Mutating a minibinder against a bacterial alkaline-shock protein

The target is a bacterial alkaline-shock protein: MEVEEMKPEAASRLKISEDVIIAISKLAALDVKGVAKLGGEVGKMSKLRKNGPIKISMMGDVAAIDMKIVVKSGEKACNIAQEVQTVVKENVQNMTGVPVARVNVTVSGVVFE

The starting minibinder is: SKKRKEYIKFLEDNIEELEENKEDMVKNSPISEKEEEYNVDKAIKALKKELKKVKKGKGKPGYLPSGLKFEQGVDENGNPLPYPLILVEPPSQ

Every structure and outcome here comes from computational prediction, and none has been measured at the bench.

The first trial is F70G. The binder's F70, on its first strand, rests its ring against target A77, C78, A81 and V107, while its backbone hydrogen bonds to Q85 and V105. The variant is predicted to underperform the starting design by a wide margin. It cannot be placed reliably on the target, probably because glycine both removes a hydrophobic anchor and loosens the strand.

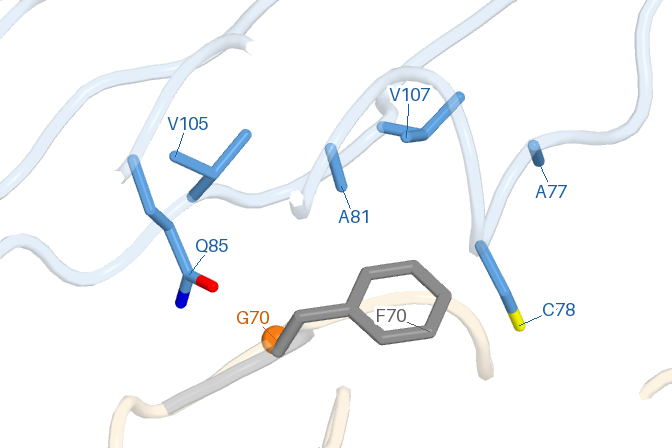
F70G, with the old side chain in gray, the new residue in orange, and target A77, C78, A81 and V107 in blue. Each close-up shows one of several predicted models, with close polar atoms joined by dashes; the discussion ignores those that don't recur across predictions.

Trial 2 makes L68G on the same strand, where leucine shares a backbone hydrogen bond with target V107. Swapping in glycine is expected to give a far weaker binder. Again no dependable arrangement emerges. Glycine could make the same bond, so the leucine side chain presumably helps hold the strand in shape.

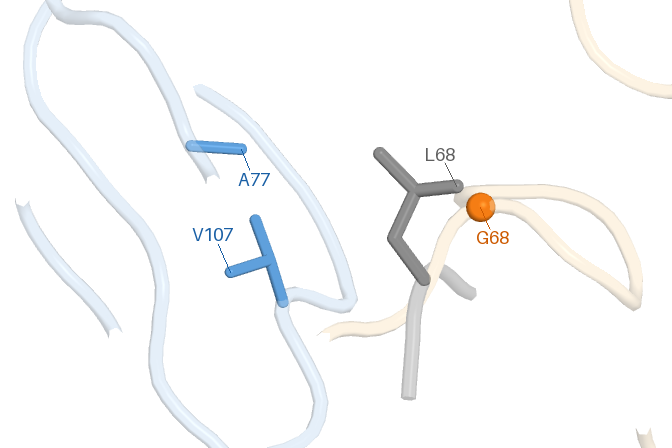
L68G laid onto the earlier design's pose, beside target A77 and V107.

Trial 3 pairs L68W with Y83S, replacing that leucine and a loop tyrosine that grazes target Q82. The predicted consequence for complex formation is a loss. W68 keeps the backbone bond and reaches target A77, but S83 has no lasting contact, and binder Y63 and P84 leave target E41 and C78, respectively. Either mutation could be responsible.

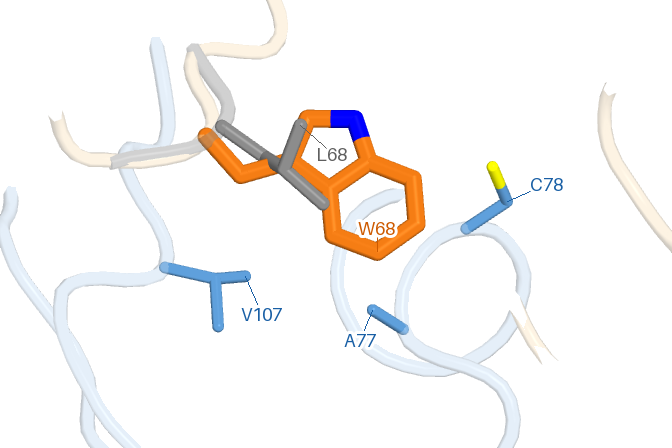
L68W with target A77, C78 and V107.

Trial 4, E6D, shortens a side chain in the binder's first helix that lies against target F112. In this model, the binder appears no better or worse at binding. Aspartate still reaches F112, suggesting that the contact tolerates a shorter side chain. The starting design remains the current lead.

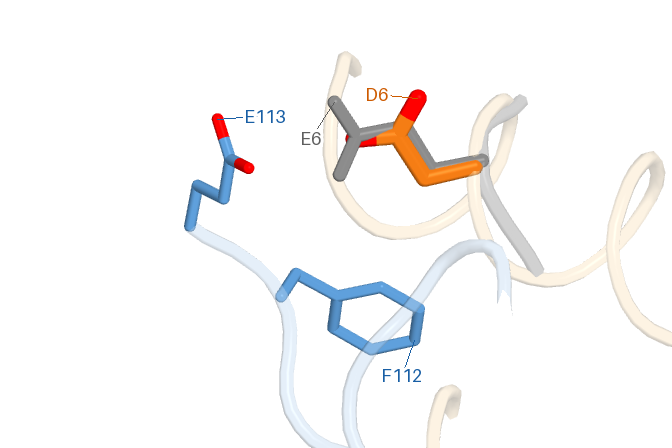
E6D near target F112 and E113.

Trial 5 combines Y7W, D13K and Q72I. Binder Y7 leans on target V110 and F112, D13 brushes target K76, and Q72 meets target Q85 while hydrogen bonding to V103 and N104. The variant's computed affinity is far lower than that of the current lead. With no trustworthy pose and several changes at once, the cause cannot be assigned.

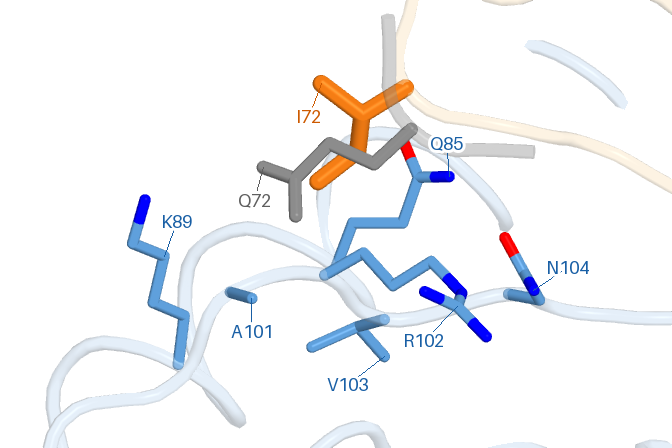
Q72I among target Q85, R102, V103 and N104.

Trial 6 is E17D, in the first helix, where glutamate lies along target K76 and forms a salt bridge with it. The mutation seems to enhance predicted affinity, and this variant becomes the current lead. D17 still touches K76, but this structure lacks the salt bridge, and binder Y63 leaves target E41. The contacts do not explain the gain.

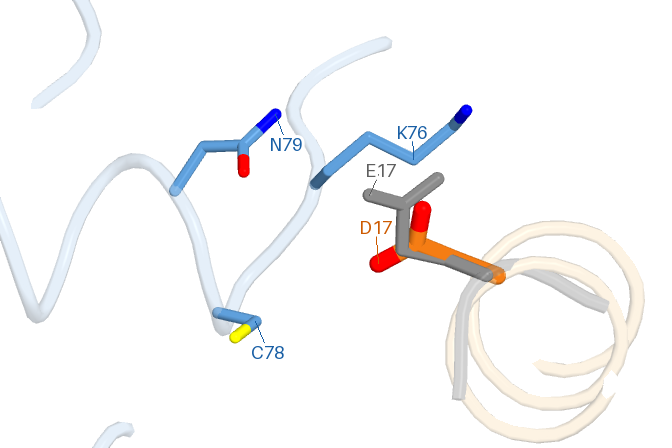
E17D beside target K76, C78 and N79.

Trial 7 introduces F10T, F70Y and E71A. Binder F10 sits against target V71 and V110, F70 covers the patch around target A81, and E71 touches target N104. The set is predicted to fall far short of the current lead. T10 hydrogen bonds to the backbone of target G74 but loses V71, Y70 keeps the phenylalanine's contacts, and binder A71 hardly reaches the target. Lost hydrophobic bulk at position 10 is a plausible cause, though it is not isolated.

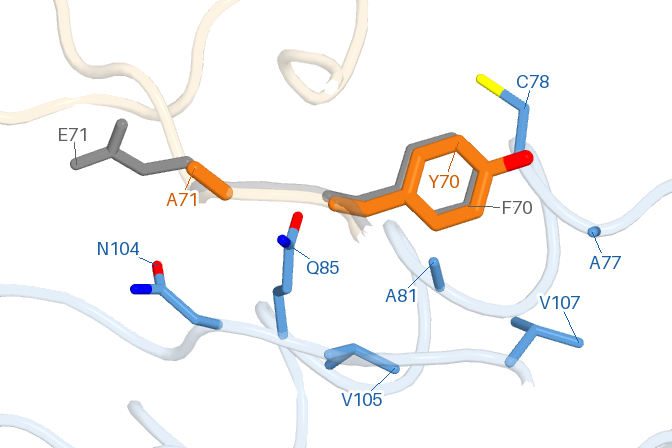
F70Y and E71A with target A77, C78, A81, Q85 and N104.

Trial 8 makes E6R and F10W in the first helix, where the glutamate meets target F112 and the phenylalanine meets V71 and V110. Swapping in the pair is expected to give a stronger binder, and both are carried forward. R6 stays on F112, while W10 spreads across target V71, S73, V107 and V110. The larger ring may cover this mostly hydrophobic surface better, although arginine could also contribute. Meanwhile, binder N14 loses a bond to target E75, and binder L64 its packing against target S108.

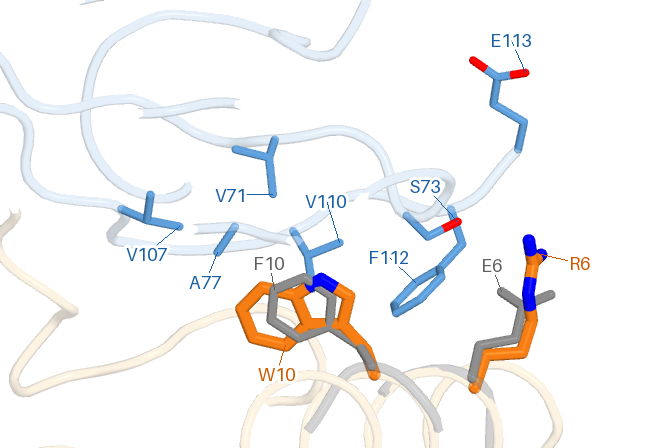
F10W and E6R with target V71, S73, V107, V110 and F112.

Trial 9, S92N, alters a residue near the binder's C terminus that has no persistent contact with the target. The modelled effect on complex formation is negligible, and the mutation is not kept. Asparagine finds no partner either, which probably explains the indifference.

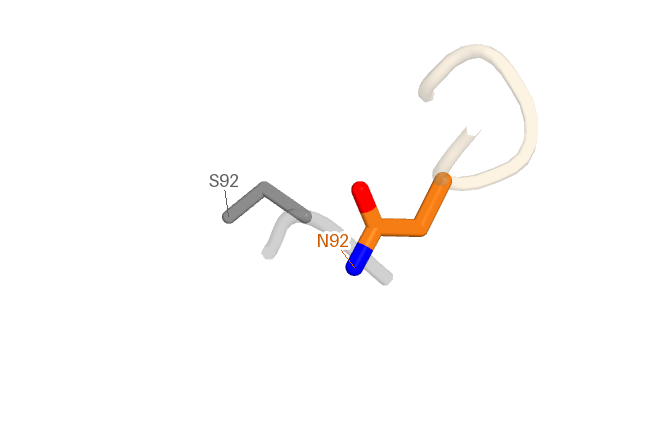
S92N, with the old binder laid onto the new pose and no target residue close enough to draw.

Trial 10 combines S29A and P80Q, at loop positions that make no regular contact with the target. In this model, the pair appears to make the binder better at binding, and both join the current lead. A29 remains uninvolved, but Q80 lies against target Q82 and hydrogen bonds to T86, and binder Q72 gains a backbone bond with target V103. A polar side chain reaching the target's helix is the likelier explanation, though neither mutation is tested alone.

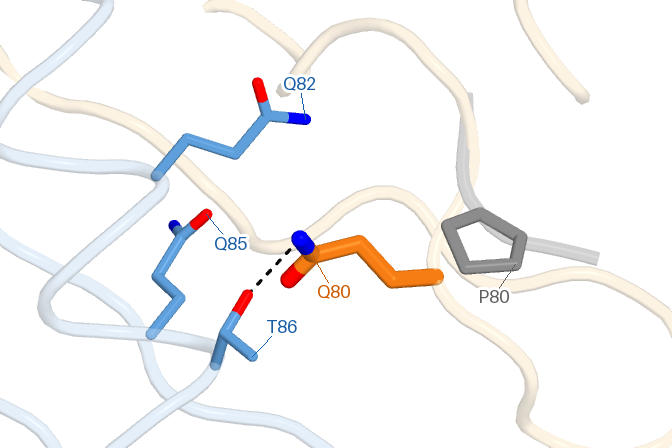
P80Q beside target Q82, Q85 and T86.

Trial 11, F70Q, replaces the ring that covers target A77, C78, A81 and V107. The variant's predicted affinity is lower than that of the current lead. Glutamine keeps the backbone bonds and adds a hydrogen bond to target Q85, but of the hydrophobic patch it retains only A81. The polar bond apparently cannot repay the lost burial.

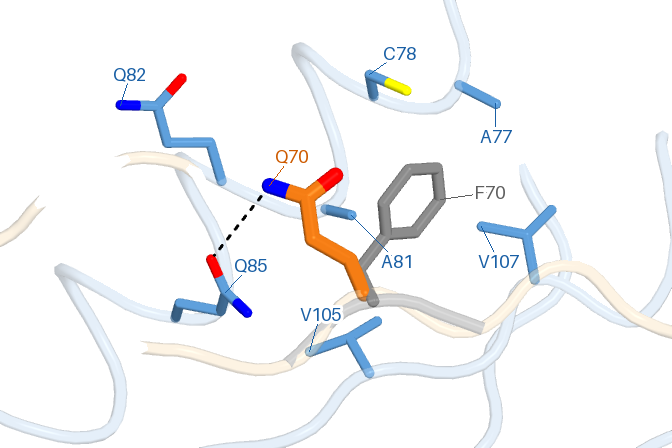
F70Q among target A77, C78, A81, Q85 and V107.

Trial 12 is D17K. In the current lead, the aspartate both touches target K76 and forms a salt bridge with it. Reversing the charge seems to diminish computed affinity. K17 lies against target K76 and C78, the salt bridge is gone, and binder P84 loses C78. Placing like charges together is the probable cost.

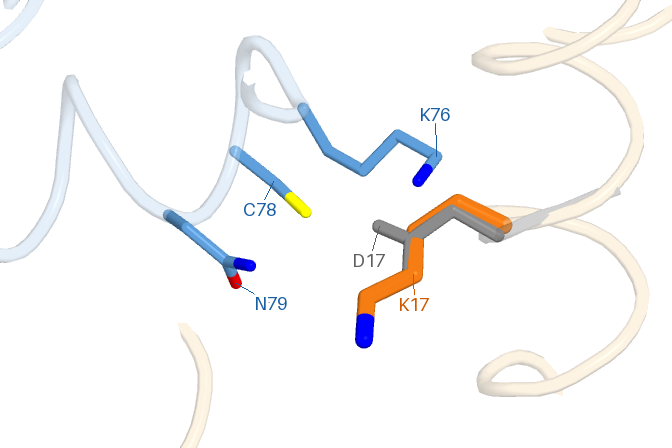
D17K beside target K76, C78 and N79.

Trial 13 makes G67S just before the binder's first strand, where glycine only skims target T106, V107 and S108. The variant is predicted to roughly match the current lead, which stays unchanged. Binder S67 and L64 now both rest on target S108, but binder W10, K69 and E71 lose contact with target V107, T106 and R102, respectively. The gains and losses may cancel.

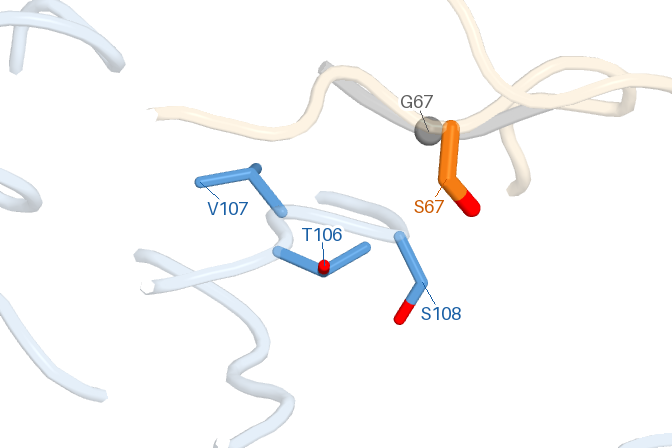
G67S alongside target T106, V107 and S108.

Trial 14 pairs L68Y with Q72D. The leucine bonds through its backbone to target V107, and the glutamine nestles against target Q85, R102 and V103, hydrogen bonding to V103 and N104. Swapping in both is expected to give a weaker binder. Y68 adds contact with target A77, as tryptophan did. D72 forms a salt bridge with target K89 but loses Q85 and a backbone bond to V103, while binder G78 and Q80 lose their bonds to target K89 and T86. The new charge may disrupt this polar network, or the ring may fit poorly.

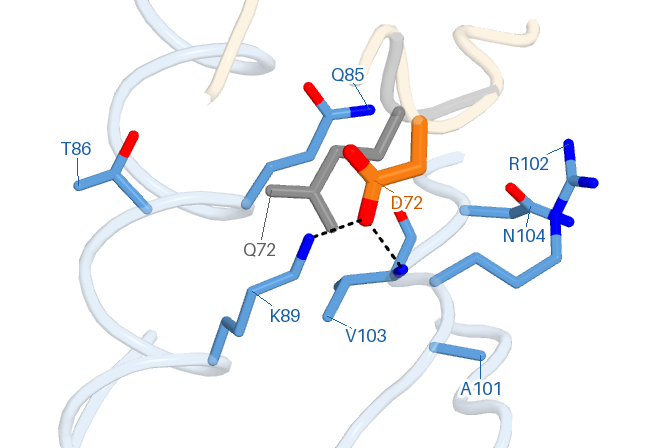
Q72D among target Q85, T86, K89, R102 and V103.

Trial 15 makes G62W and Y63L in a binder loop. The glycine pairs its backbone with target V110, and the tyrosine grazes target S108. The predicted consequence for complex formation is a large loss. W62 keeps the backbone bond, L63 makes only glancing contacts, and binder K3 leaves target F112, though other contacts appear. These shifts hardly explain so large a drop; perhaps the loop needs glycine's conformational freedom.

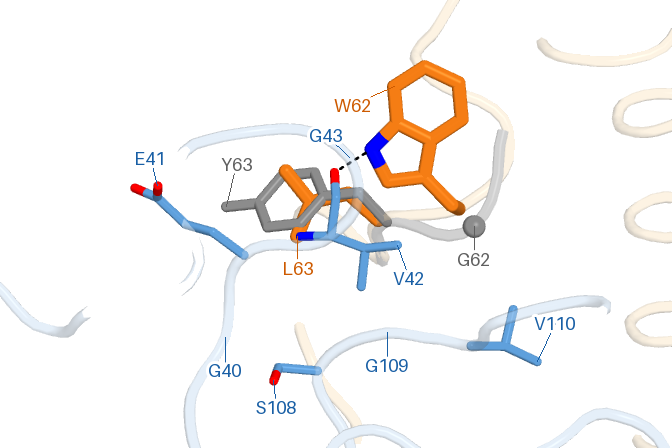
G62W and Y63L near target G40, E41, S108, G109 and V110.

Trial 16 combines G62L, E71Y and Q72I. Beforehand, G62 bonds to target V110, E71 touches target N104 and forms a salt bridge with R102, and Q72 bonds to target V103 and N104. In this model, the binder appears much worse at binding. L62 meets target V42 but loses the V110 bond, Y71 gives up the salt bridge, and I72 keeps its packing and backbone pairing with V103 but loses its other hydrogen bonds. Any of these polar losses could matter.

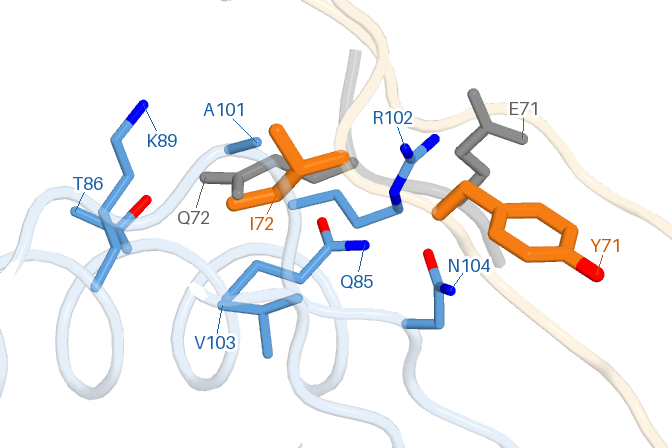
Q72I and E71Y with target Q85, R102, V103 and N104.

Trial 17 makes G67M and V74D. Both binder loop residues touch lightly, the glycine along target T106 to S108 and the valine near target K89, A101 and R102. The variant's computed affinity is lower than that of the current lead. M67 settles on T106 and S108, and D74 forms a salt bridge with K89, while binder W10, K69 and E71 lose the same contacts as with G67S. Since those losses were tolerated there, the contacts leave this result unexplained.

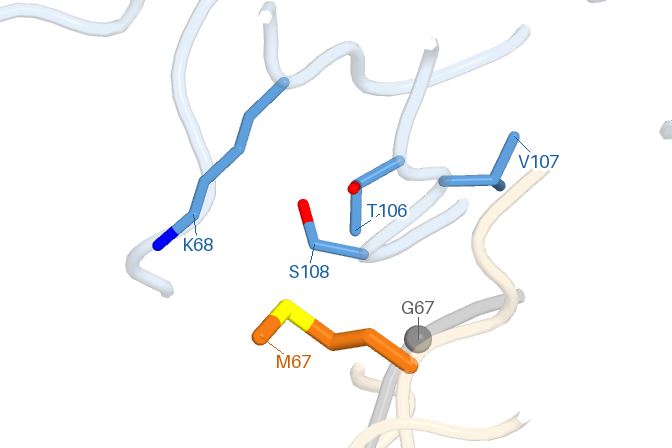
G67M beside target K68, T106, V107 and S108.

Trial 18 combines G67S, V74L and L85I, changing the same lightly engaged loop positions and a second-strand leucine with no sustained target contact. Together they seem to enhance predicted affinity, and all are kept. S67 again rests on target S108, L74 lies against target R102, and I85 stays out of the interface. Binder Q80 also gains a bond to the backbone of target Q82. Because G67S alone made little difference, the gain presumably needs one or both of the others, perhaps through leucine meeting the arginine's aliphatic stem.

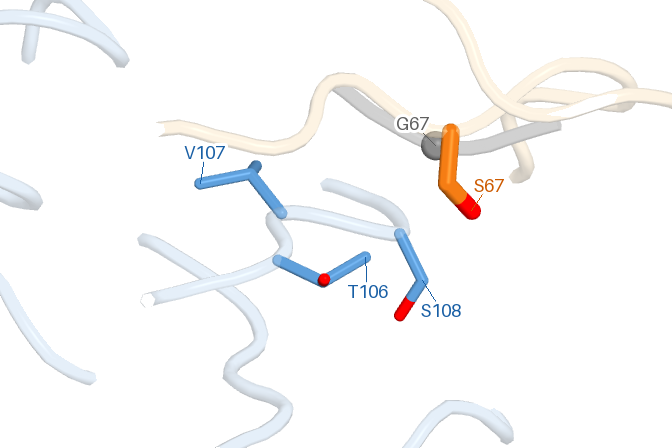
G67S with target T106, V107 and S108.

The best design overall carries E6R, F10W, E17D, S29A, G67S, V74L, P80Q and L85I. Its interface is modelled with confidence, and it is predicted to bind far better than the starting design.

Its sequence is: SKKRKRYIKWLEDNIEDLEENKEDMVKNAPISEKEEEYNVDKAIKALKKELKKVKKGKGKPGYLPSSLKFEQGLDENGNQLPYPIILVEPPSQ

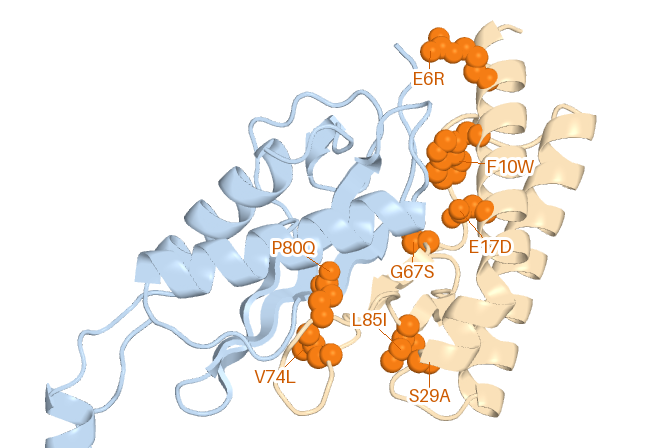
The whole final complex, with the target pale blue, the binder pale orange and the side chains that differ from the start as orange spheres.

The predictions favor a binder that pairs its backbone with target V105, V107, S108 and V110, here through F70, L68, L64 and G62. Position 70 wants a hydrophobic ring over target A77, C78, A81 and V107, and position 68 does best with leucine among the residues tried. On the binder's first helix, they favor aromatic side chains at 7 and 10 against target V71, V110 and F112, and a short acidic residue at 17 beside target K76. Binder position 6 is more forgiving.

Along the binder's long loop, the favored designs keep glutamine at 72 for hydrogen bonding near target V103, place glutamine at 80 against target Q82 and T86, and set leucine at 74 against target R102, although this evidence comes from combined mutations.

The predictions argue against glycine in the binder's first strand, glutamine at 70 and a positive charge at 17. Less certainly, they disfavor bulky residues at 62, aromatics at 68, a small residue at 10 and isoleucine at 72. A new contact is no guarantee of improvement: both variants that add a salt bridge to target K89 are predicted to bind more weakly.